Nanobody edits at the surface of ribose-5-phosphate isomerase

The target was ribose-5-phosphate isomerase from Rhabditida: MATRVTLEGAKRAAAFAAGERHVFSGCRLGVGSGSTAKYLVEFLEDRIKTGKLKDIVCVPTSFLTRKWLLDAGISVTNLEQNPELDVCIDGADEVDVNLNLIKGWWPL

The starting nanobody, numbered sequentially along its chain, was: QVQLVESGGALVQPGGSLRLSCAASGFTSPIVSARWYRQAPGKEREWVAGMFYATGRTSYEDSVKGRFTISRDDARNTVYLQMNSLKPEDTAVYYCNVNDTHAYWGQGTQVTVSS

Predicted structure:
Amino acid sequence: MATRVTLEGAKRAAAFAAGERHVFSGCRLGVGSGSTAKYLVEFLEDRIKTGKLKDIVCVPTSFLTRKWLLDAGISVTNLEQNPELDVCIDGADEVDVNLNLIKGWWPL
Amino acid sequence: QVQLVESGGALVQPGGSLRLSCAASGFTSPIVSARWYRQAPGKEREWVAGMFYATGRTSYEDSVKGRFTISRDDARNTVYLQMNSLKPEDTAVYYCNVNDTHAYWGQGTQVTVSS
Repeated sequence: MATRVTLEGAKRAAAFAAGERHVFSGCRLGVGSGSTAKYLVEFLEDRIKTGKLKDIVCVPTSFLTRKWLLDAGISVTNLEQNPELDVCIDGADEVDVNLNLIKGWWPL
Repeated sequence: QVQLVESGGALVQPGGSLRLSCAASGFTSPIVSARWYRQAPGKEREWVAGMFYATGRTSYEDSVKGRFTISRDDARNTVYLQMNSLKPEDTAVYYCNVNDTHAYWGQGTQVTVSS
């Protein structure tokens, strides 16, 4: 039986794994709005701060995600200015590297 | 079953060129990204180059920018790394990775740059 701390740890580990697997320097990244999003932003902040990721620009799905990205010092844009995203990570296990879902769903 | 087979590594002199190939097979979904890594003796595997298939956007580790080029041949499910102006510090075993196959690594291909 998982505790709340164990469950949050699993979400954090999943977000970090998604980031490691799909995000590399130069990525134009869609960032979703769930609890995975806060851990994904933590991942991005750490890897950018340590120089392991460079030239990352994000499109958030919500104002809260946008705030987290801006507070972390991560470059933020929108689909109007950057219509070609390379990867979207939305939810704990949802990753879309084909952009099909973005064109029909992404609100910002 | 996912398989990644790297080839094209050789012994070359400084300033030389090599083209590495990565044959990818056993995928049940389309290839959407490709990356090259390298590992020198006693060091951890490090990212070298990547391509996002959705956009064709490529990016490179700073020490190889302008010298290395990642490309692909979708008909053959093959990823390439063209390496020009090779330096002794490029000596390593080179590995590719495709999509979310980080659980699967090939044997790698040895590149040695030495006089």

Every structure and every effect on binding was computed, not measured.

The first mutant combined S33Y in CDR1 with F52L and R57S in CDR2. In the starting design, which served as the reference, Ser33 grazed target Phe24, Phe52 lay against target Phe24, Cys27, Asp86 and Val87, and Arg57 formed a salt bridge with that same Asp86. The mutant was expected to be a much weaker binder. It could not be placed reliably on the target, perhaps because an aromatic ring and a charge pair were removed together.

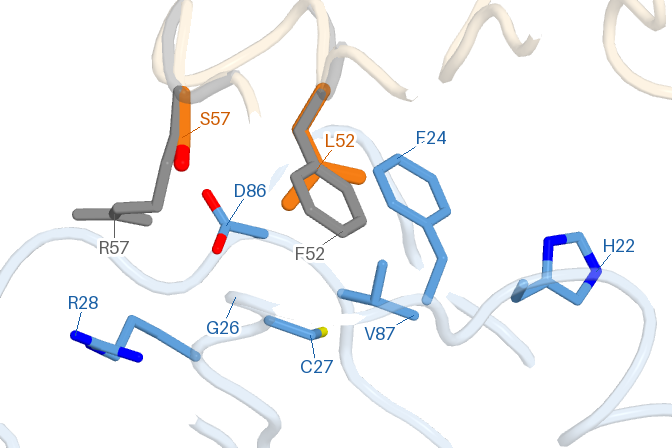
F52L and R57S are overlaid on the reference pose, with old side chains in gray, new ones in orange, and target residues including Phe24 and Asp86 in blue. Dashes in these pictures mark polar contacts in a single prediction; the text counts only contacts that most of the models share.

T101D changed a CDR3 threonine that had no lasting contact with the target. The prediction was for much weaker binding, and no dependable pose emerged. The contacts did not explain this loss.

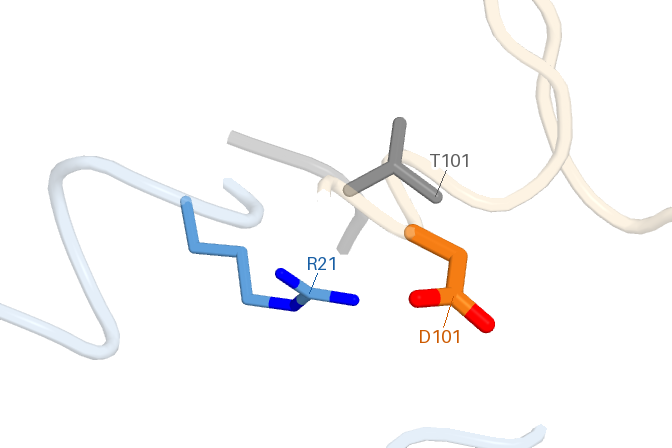
T101D is shown with target Arg21.

F52T and S59N came together in CDR2. Phe52 covered the target patch around Phe24 and Cys27, while Ser59 hydrogen-bonded to the backbone of target Ser25. This pair was expected to make a far weaker binder, with no well-defined position on the target. Threonine was probably too small to cover the surface that the ring had, although the edit at 59 may also have contributed.

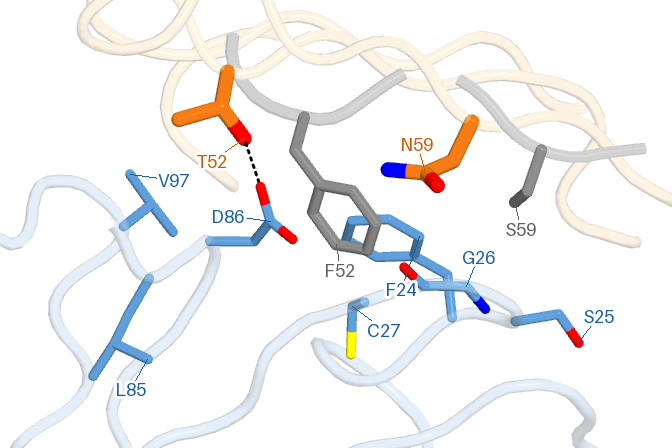
F52T and S59N appear with target Phe24, Ser25, Cys27 and Asp86.

R57T replaced the arginine that paired with target Asp86 while lying near the like charge of target Arg28. On its own, this edit made predicted binding much weaker and left the pose uncertain. A short, neutral threonine could not form the salt bridge, which apparently mattered more than any relief from repulsion.

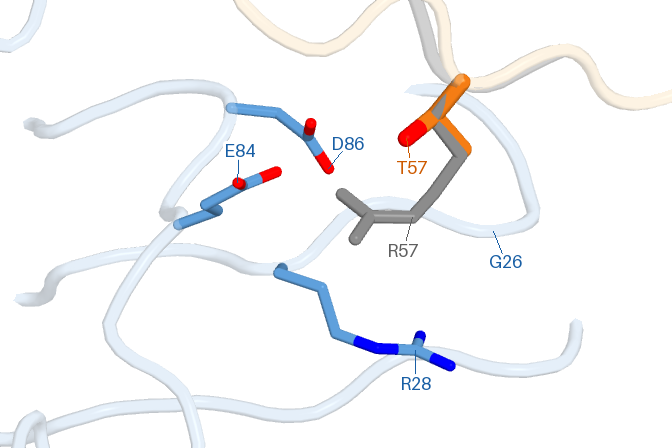
R57T is overlaid on the reference pose near target Arg28, Glu84 and Asp86.

The next mutant paired G50L with R57N. Gly50 lay at the edge of target Phe24, and Arg57 held target Asp86. A much weaker binder was expected, and no reliable complex was found. Losing the salt bridge could have been enough, so whether leucine fitted at position 50 remained unknown.

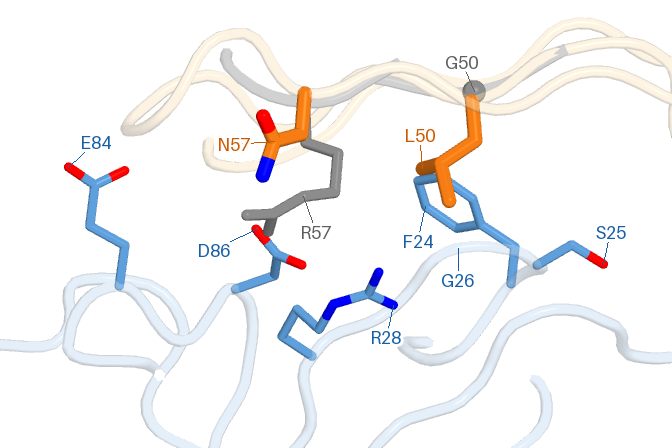
G50L and R57N are set on the reference pose with target Phe24, Ser25 and Asp86.

R35Y altered a CDR1 arginine that rested against target Phe24 and hydrogen-bonded to the backbone of target Glu20 and Arg21. Computed binding became far weaker, with no settled pose. Arginine can offer several hydrogen-bond donors to backbone carbonyls from the end of a flexible chain, an arrangement that a rigid tyrosine probably could not copy.

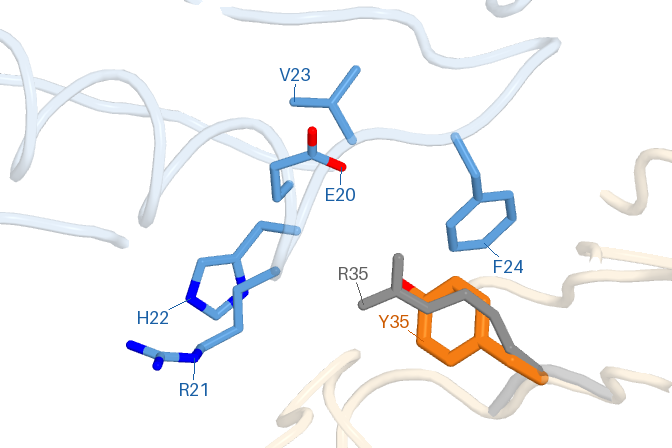
R35Y is overlaid on the reference pose beside target Glu20, Arg21 and Phe24.

R35K, R57K and D100I were made together. Arg35 bonded to the target backbone at Glu20 and Arg21, Arg57 paired with target Asp86, and Asp100 in CDR3 only brushed target Arg21. The result was expected to be a much weaker binder and had no trustworthy placement. Since lysine kept both positive charges, the shape and hydrogen bonding of arginine may have mattered, but the three effects could not be separated.

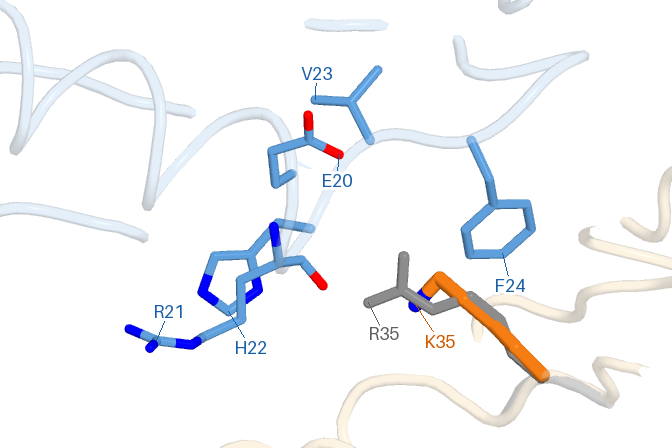
R35K is set on the reference pose with target Glu20, Arg21 and Phe24.

Another mutant carried F52Y, N99D and H102G. Phe52 lay on target Phe24, Cys27, Asp86 and Val87, while in CDR3 Asn99 and His102 made only glancing contact with target Arg21 and Glu20, respectively. This one was expected to be a stronger binder and became the reference. Tyr52 kept the ring's packing and added hydrogen bonds to the backbone of target His22 and Phe24. Asp99 lightly touched target His22, Gly102 grazed target Arg21, and binder Val32 gained contact with target Val87. The new hydrogen bonds offered a plausible explanation, though the CDR3 edits could equally have been responsible.

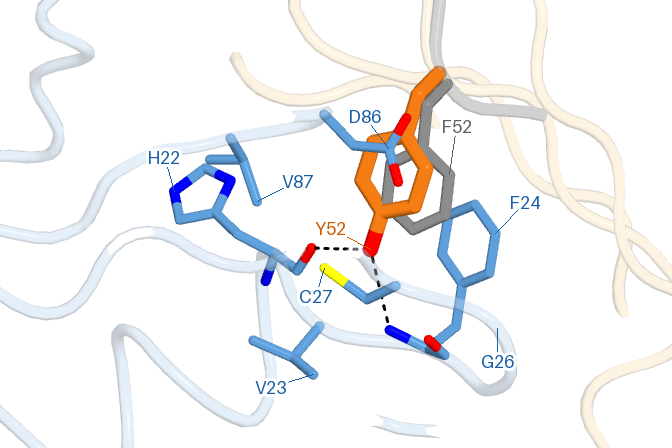
F52Y is shown among target His22, Phe24, Cys27, Asp86 and Val87.

G50D, D99N and D100E changed residues that only skimmed target Phe24, His22 and Arg21, respectively. Relative to the new reference, much weaker binding was predicted, and the mutant had no clear pose. An aspartate crowded against the target's Phe24 ring might have been costly, as might either change in CDR3.

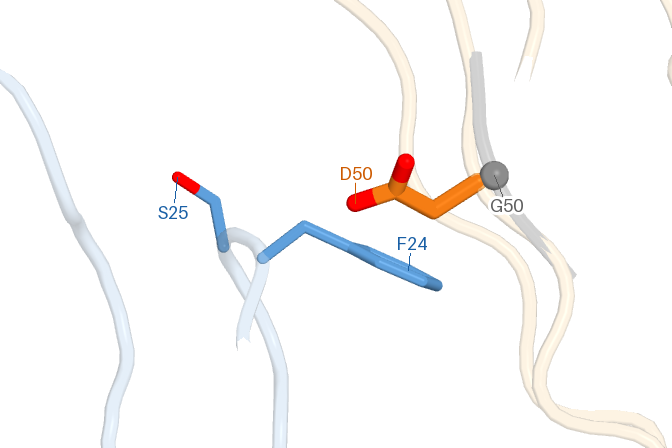
G50D is overlaid on the reference pose beside target Phe24 and Ser25.

S29F replaced a CDR1 serine that had no consistent partner on the target. Binding was expected to stay about the same, and the edit was not kept. The phenylalanine found no partner either, presumably because this position lay outside the interface.

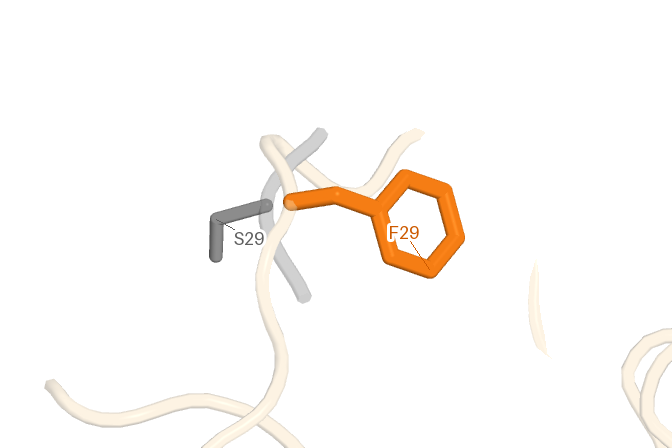
S29F is shown with no target residue near enough to draw.

D100T changed the CDR3 aspartate that brushed target Arg21. A stronger binder was expected, and this mutant became the reference. Thr100 and Thr101 each made a backbone hydrogen bond with target Arg21, and Asp99 now lay against that arginine in a salt bridge, although binder Ser59 lost its packing against target Phe24. Removing an acid near an arginine might have seemed unhelpful, but Asp100 had formed no salt bridge. Its replacement probably let the loop settle so that the neighbouring Asp99 could form one.

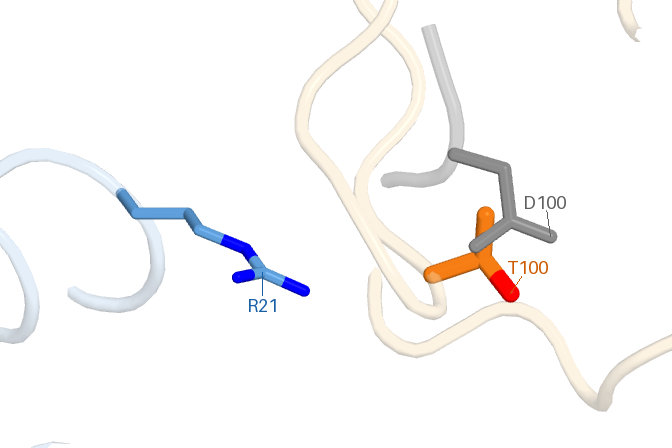
D100T appears beside target Arg21.

V32E changed a CDR1 valine that nestled against target Val87, Val95 and Val97. The mutant was expected to be a far weaker binder. Of those valines, Glu32 retained only Val97. Binder Ser33, Tyr52 and Thr55 also lost their packing against target Phe24, Val87 and Glu84, respectively. A carboxylate is costly to strip of water, and placing one against this nonpolar patch likely disturbed the surrounding interface.

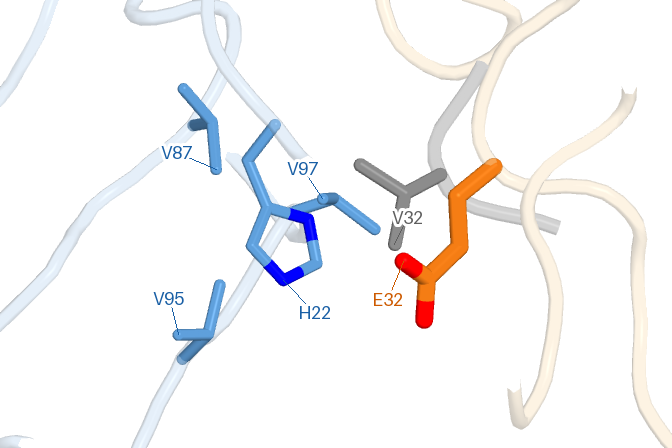
V32E is shown with target His22, Val87, Val95 and Val97.

T100I replaced the threonine that made a backbone hydrogen bond with target Arg21. Predicted binding was essentially unchanged, so the reference kept Thr100. Ile100 made the same bond, which suggested that the earlier gain owed more to removing aspartate, or to a branched side chain, than to threonine's hydroxyl.

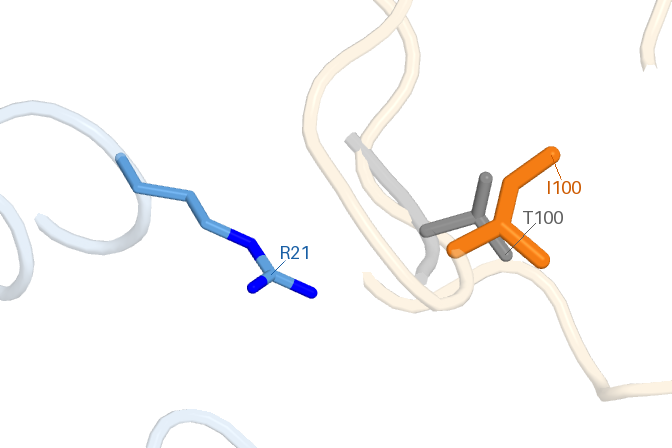
T100I appears beside target Arg21.

Y52G and A54R were combined in CDR2. Tyr52 supplied ring packing and hydrogen bonds around target His22 and Phe24, whereas Ala54 scarcely reached target Asp86 and Val97. The expectation was a much weaker binder, and no reliable pose was obtained. Deleting the whole side chain at 52 was the likelier cause and could have masked any effect of Arg54.

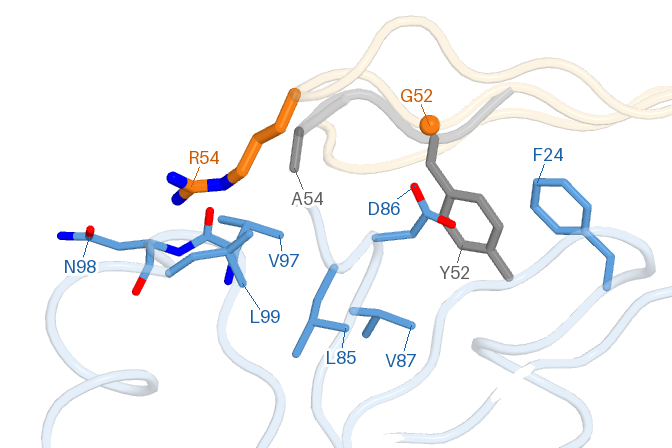
Y52G and A54R are set on the reference pose with target Phe24, Leu85, Asp86 and Val97.

S33D, R35Y and Y52L changed three residues that all pressed against target Phe24, with Arg35 and Tyr52 also bonding to the nearby target backbone. Together they were predicted to weaken binding greatly, leaving the placement unresolved. R35Y had already been damaging alone, and an acid beside the target's ring or the loss of tyrosine may have added to the cost.

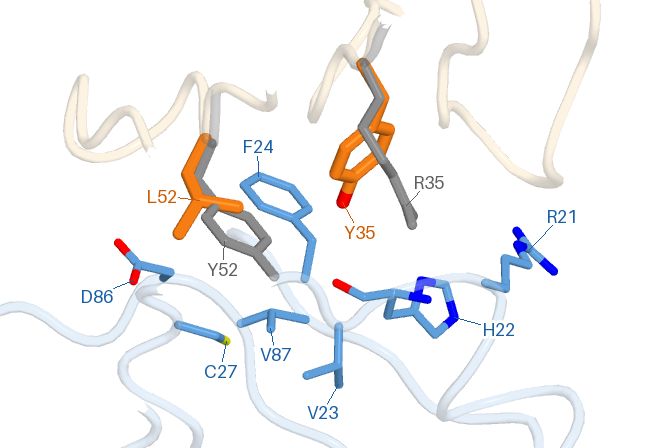
Y52L and R35Y are overlaid on the reference pose near target Arg21, His22 and Phe24.

A54R was next paired with A103W. Ala54 lay just within reach of target Asp86 and Val97, and Ala103 in CDR3 rested on target Arg21. This mutant was expected to be a stronger binder, and both edits passed into the reference. Arg54 hydrogen-bonded to the backbone of target Leu85, and Trp103 spread across target Glu20 and Arg21, while binder Val32 eased away from target Val87. Both larger side chains seemed to reach surface that alanine could not, but neither was tested alone.

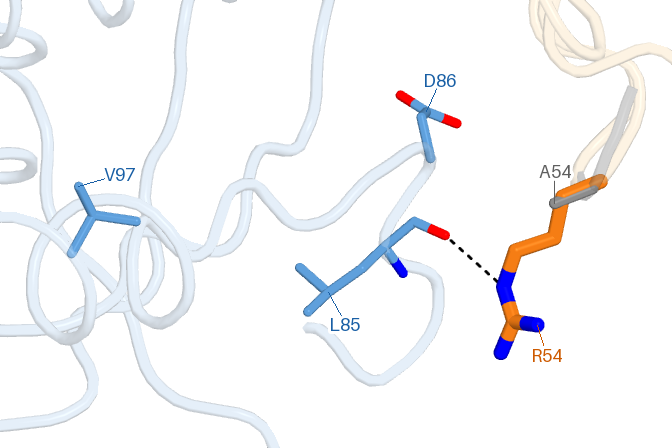
A54R is shown with target Leu85, Asp86 and Val97.

Y52K, R57K and G102A followed. Tyr52 packed and hydrogen-bonded around target Phe24, Arg57 paired with target Asp86, and Gly102 grazed target Arg21. Much weaker binding was expected, with no convincing pose. Lysine probably made a poor substitute for the flat ring at 52, though the other edits could have shared the blame.

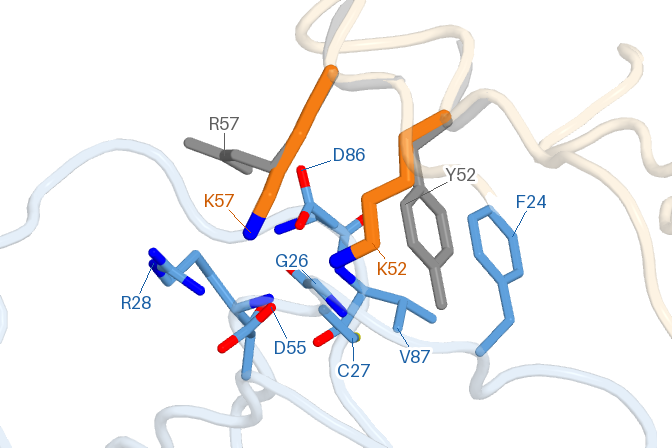
Y52K and R57K are set on the reference pose with target Phe24, Arg28 and Asp86.

V32I, Y52F and T101E were made together. Val32 and Thr101 by now only brushed target Val87 and Arg21, respectively, while Tyr52 bonded to the backbone of target His22 and Phe24. The mutant was expected to bind about as well as the reference, which was retained. Ile32 lay against target Val97, and Glu101 still only brushed Arg21. Phe52 lost the hydrogen bonds but kept the packing on target Phe24, Cys27 and Asp86. The ring therefore seemed more important than its hydroxyl, unless the other edits made up for the loss.

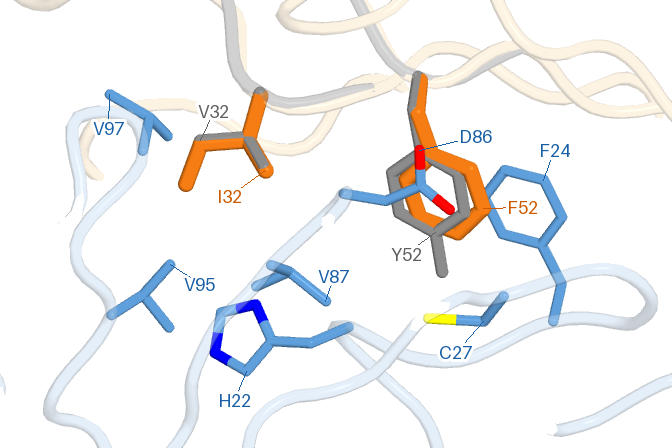
Y52F and V32I appear with target His22, Phe24 and Val97, with the reference overlaid on the mutant's pose.

Y52V, S59T and D99Y spanned CDR2 and CDR3. Tyr52 covered the patch around target Phe24, Ser59 bonded to the backbone of target Ser25, and Asp99 had a salt bridge to target Arg21 and a hydrogen bond to target His22. A far weaker binder was expected, and its position on the target was uncertain. Losing both the ring at 52 and the charge at 99 was a likely reason, although no single edit was isolated.

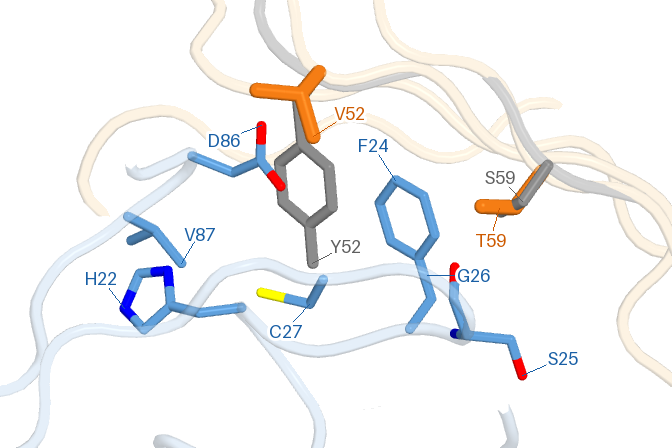
Y52V and S59T are overlaid on the reference pose near target Phe24, Ser25 and Asp86.

The best design overall carried F52Y, A54R, N99D, D100T, H102G and A103W, and was expected to be a much stronger binder than the start. Its modelled interface was well defined, and its sequence was: QVQLVESGGALVQPGGSLRLSCAASGFTSPIVSARWYRQAPGKEREWVAGMYYRTGRTSYEDSVKGRFTISRDDARNTVYLQMNSLKPEDTAVYYCNVDTTGWYWGQGTQVTVSS

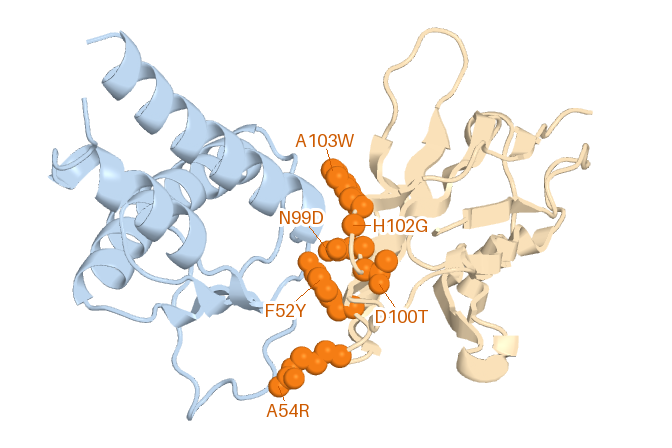
The whole final complex is shown with the target in pale blue, the binder in pale orange, and side chains that differ from the start as orange spheres.

The predictions favored a binder that surrounded target Phe24 and hydrogen-bonded to the backbone nearby. Binder Ser33, Arg35, Trp47 and an aromatic ring at 52 provided that cover, with Ser59 bonding to target Ser25. Tyrosine or phenylalanine served at 52, and every mutant without a ring there fared much worse. Arginine was preferred at 35 for bonding to the target backbone, and at 57 for pairing with target Asp86. Binder Thr55 also bonded to Asp86 and binder Asp62 paired with target Lys54, but these, like Trp47, were never varied.

Around target Arg21, the predictions favored aspartate at binder position 99 beside a neutral threonine or isoleucine at 100. Tryptophan at 103 and arginine at 54 extended the interface and were supported as a pair. Position 32 suited a nonpolar valine or isoleucine facing the target's valines. The changes to avoid were replacing Arg35 or Arg57, removing the ring at 52 and putting an acid at 32, with less certain evidence against enlarging Gly50. Aspartate at 101 was also disfavored for unexplained reasons, although glutamate there was tolerated in a later combination.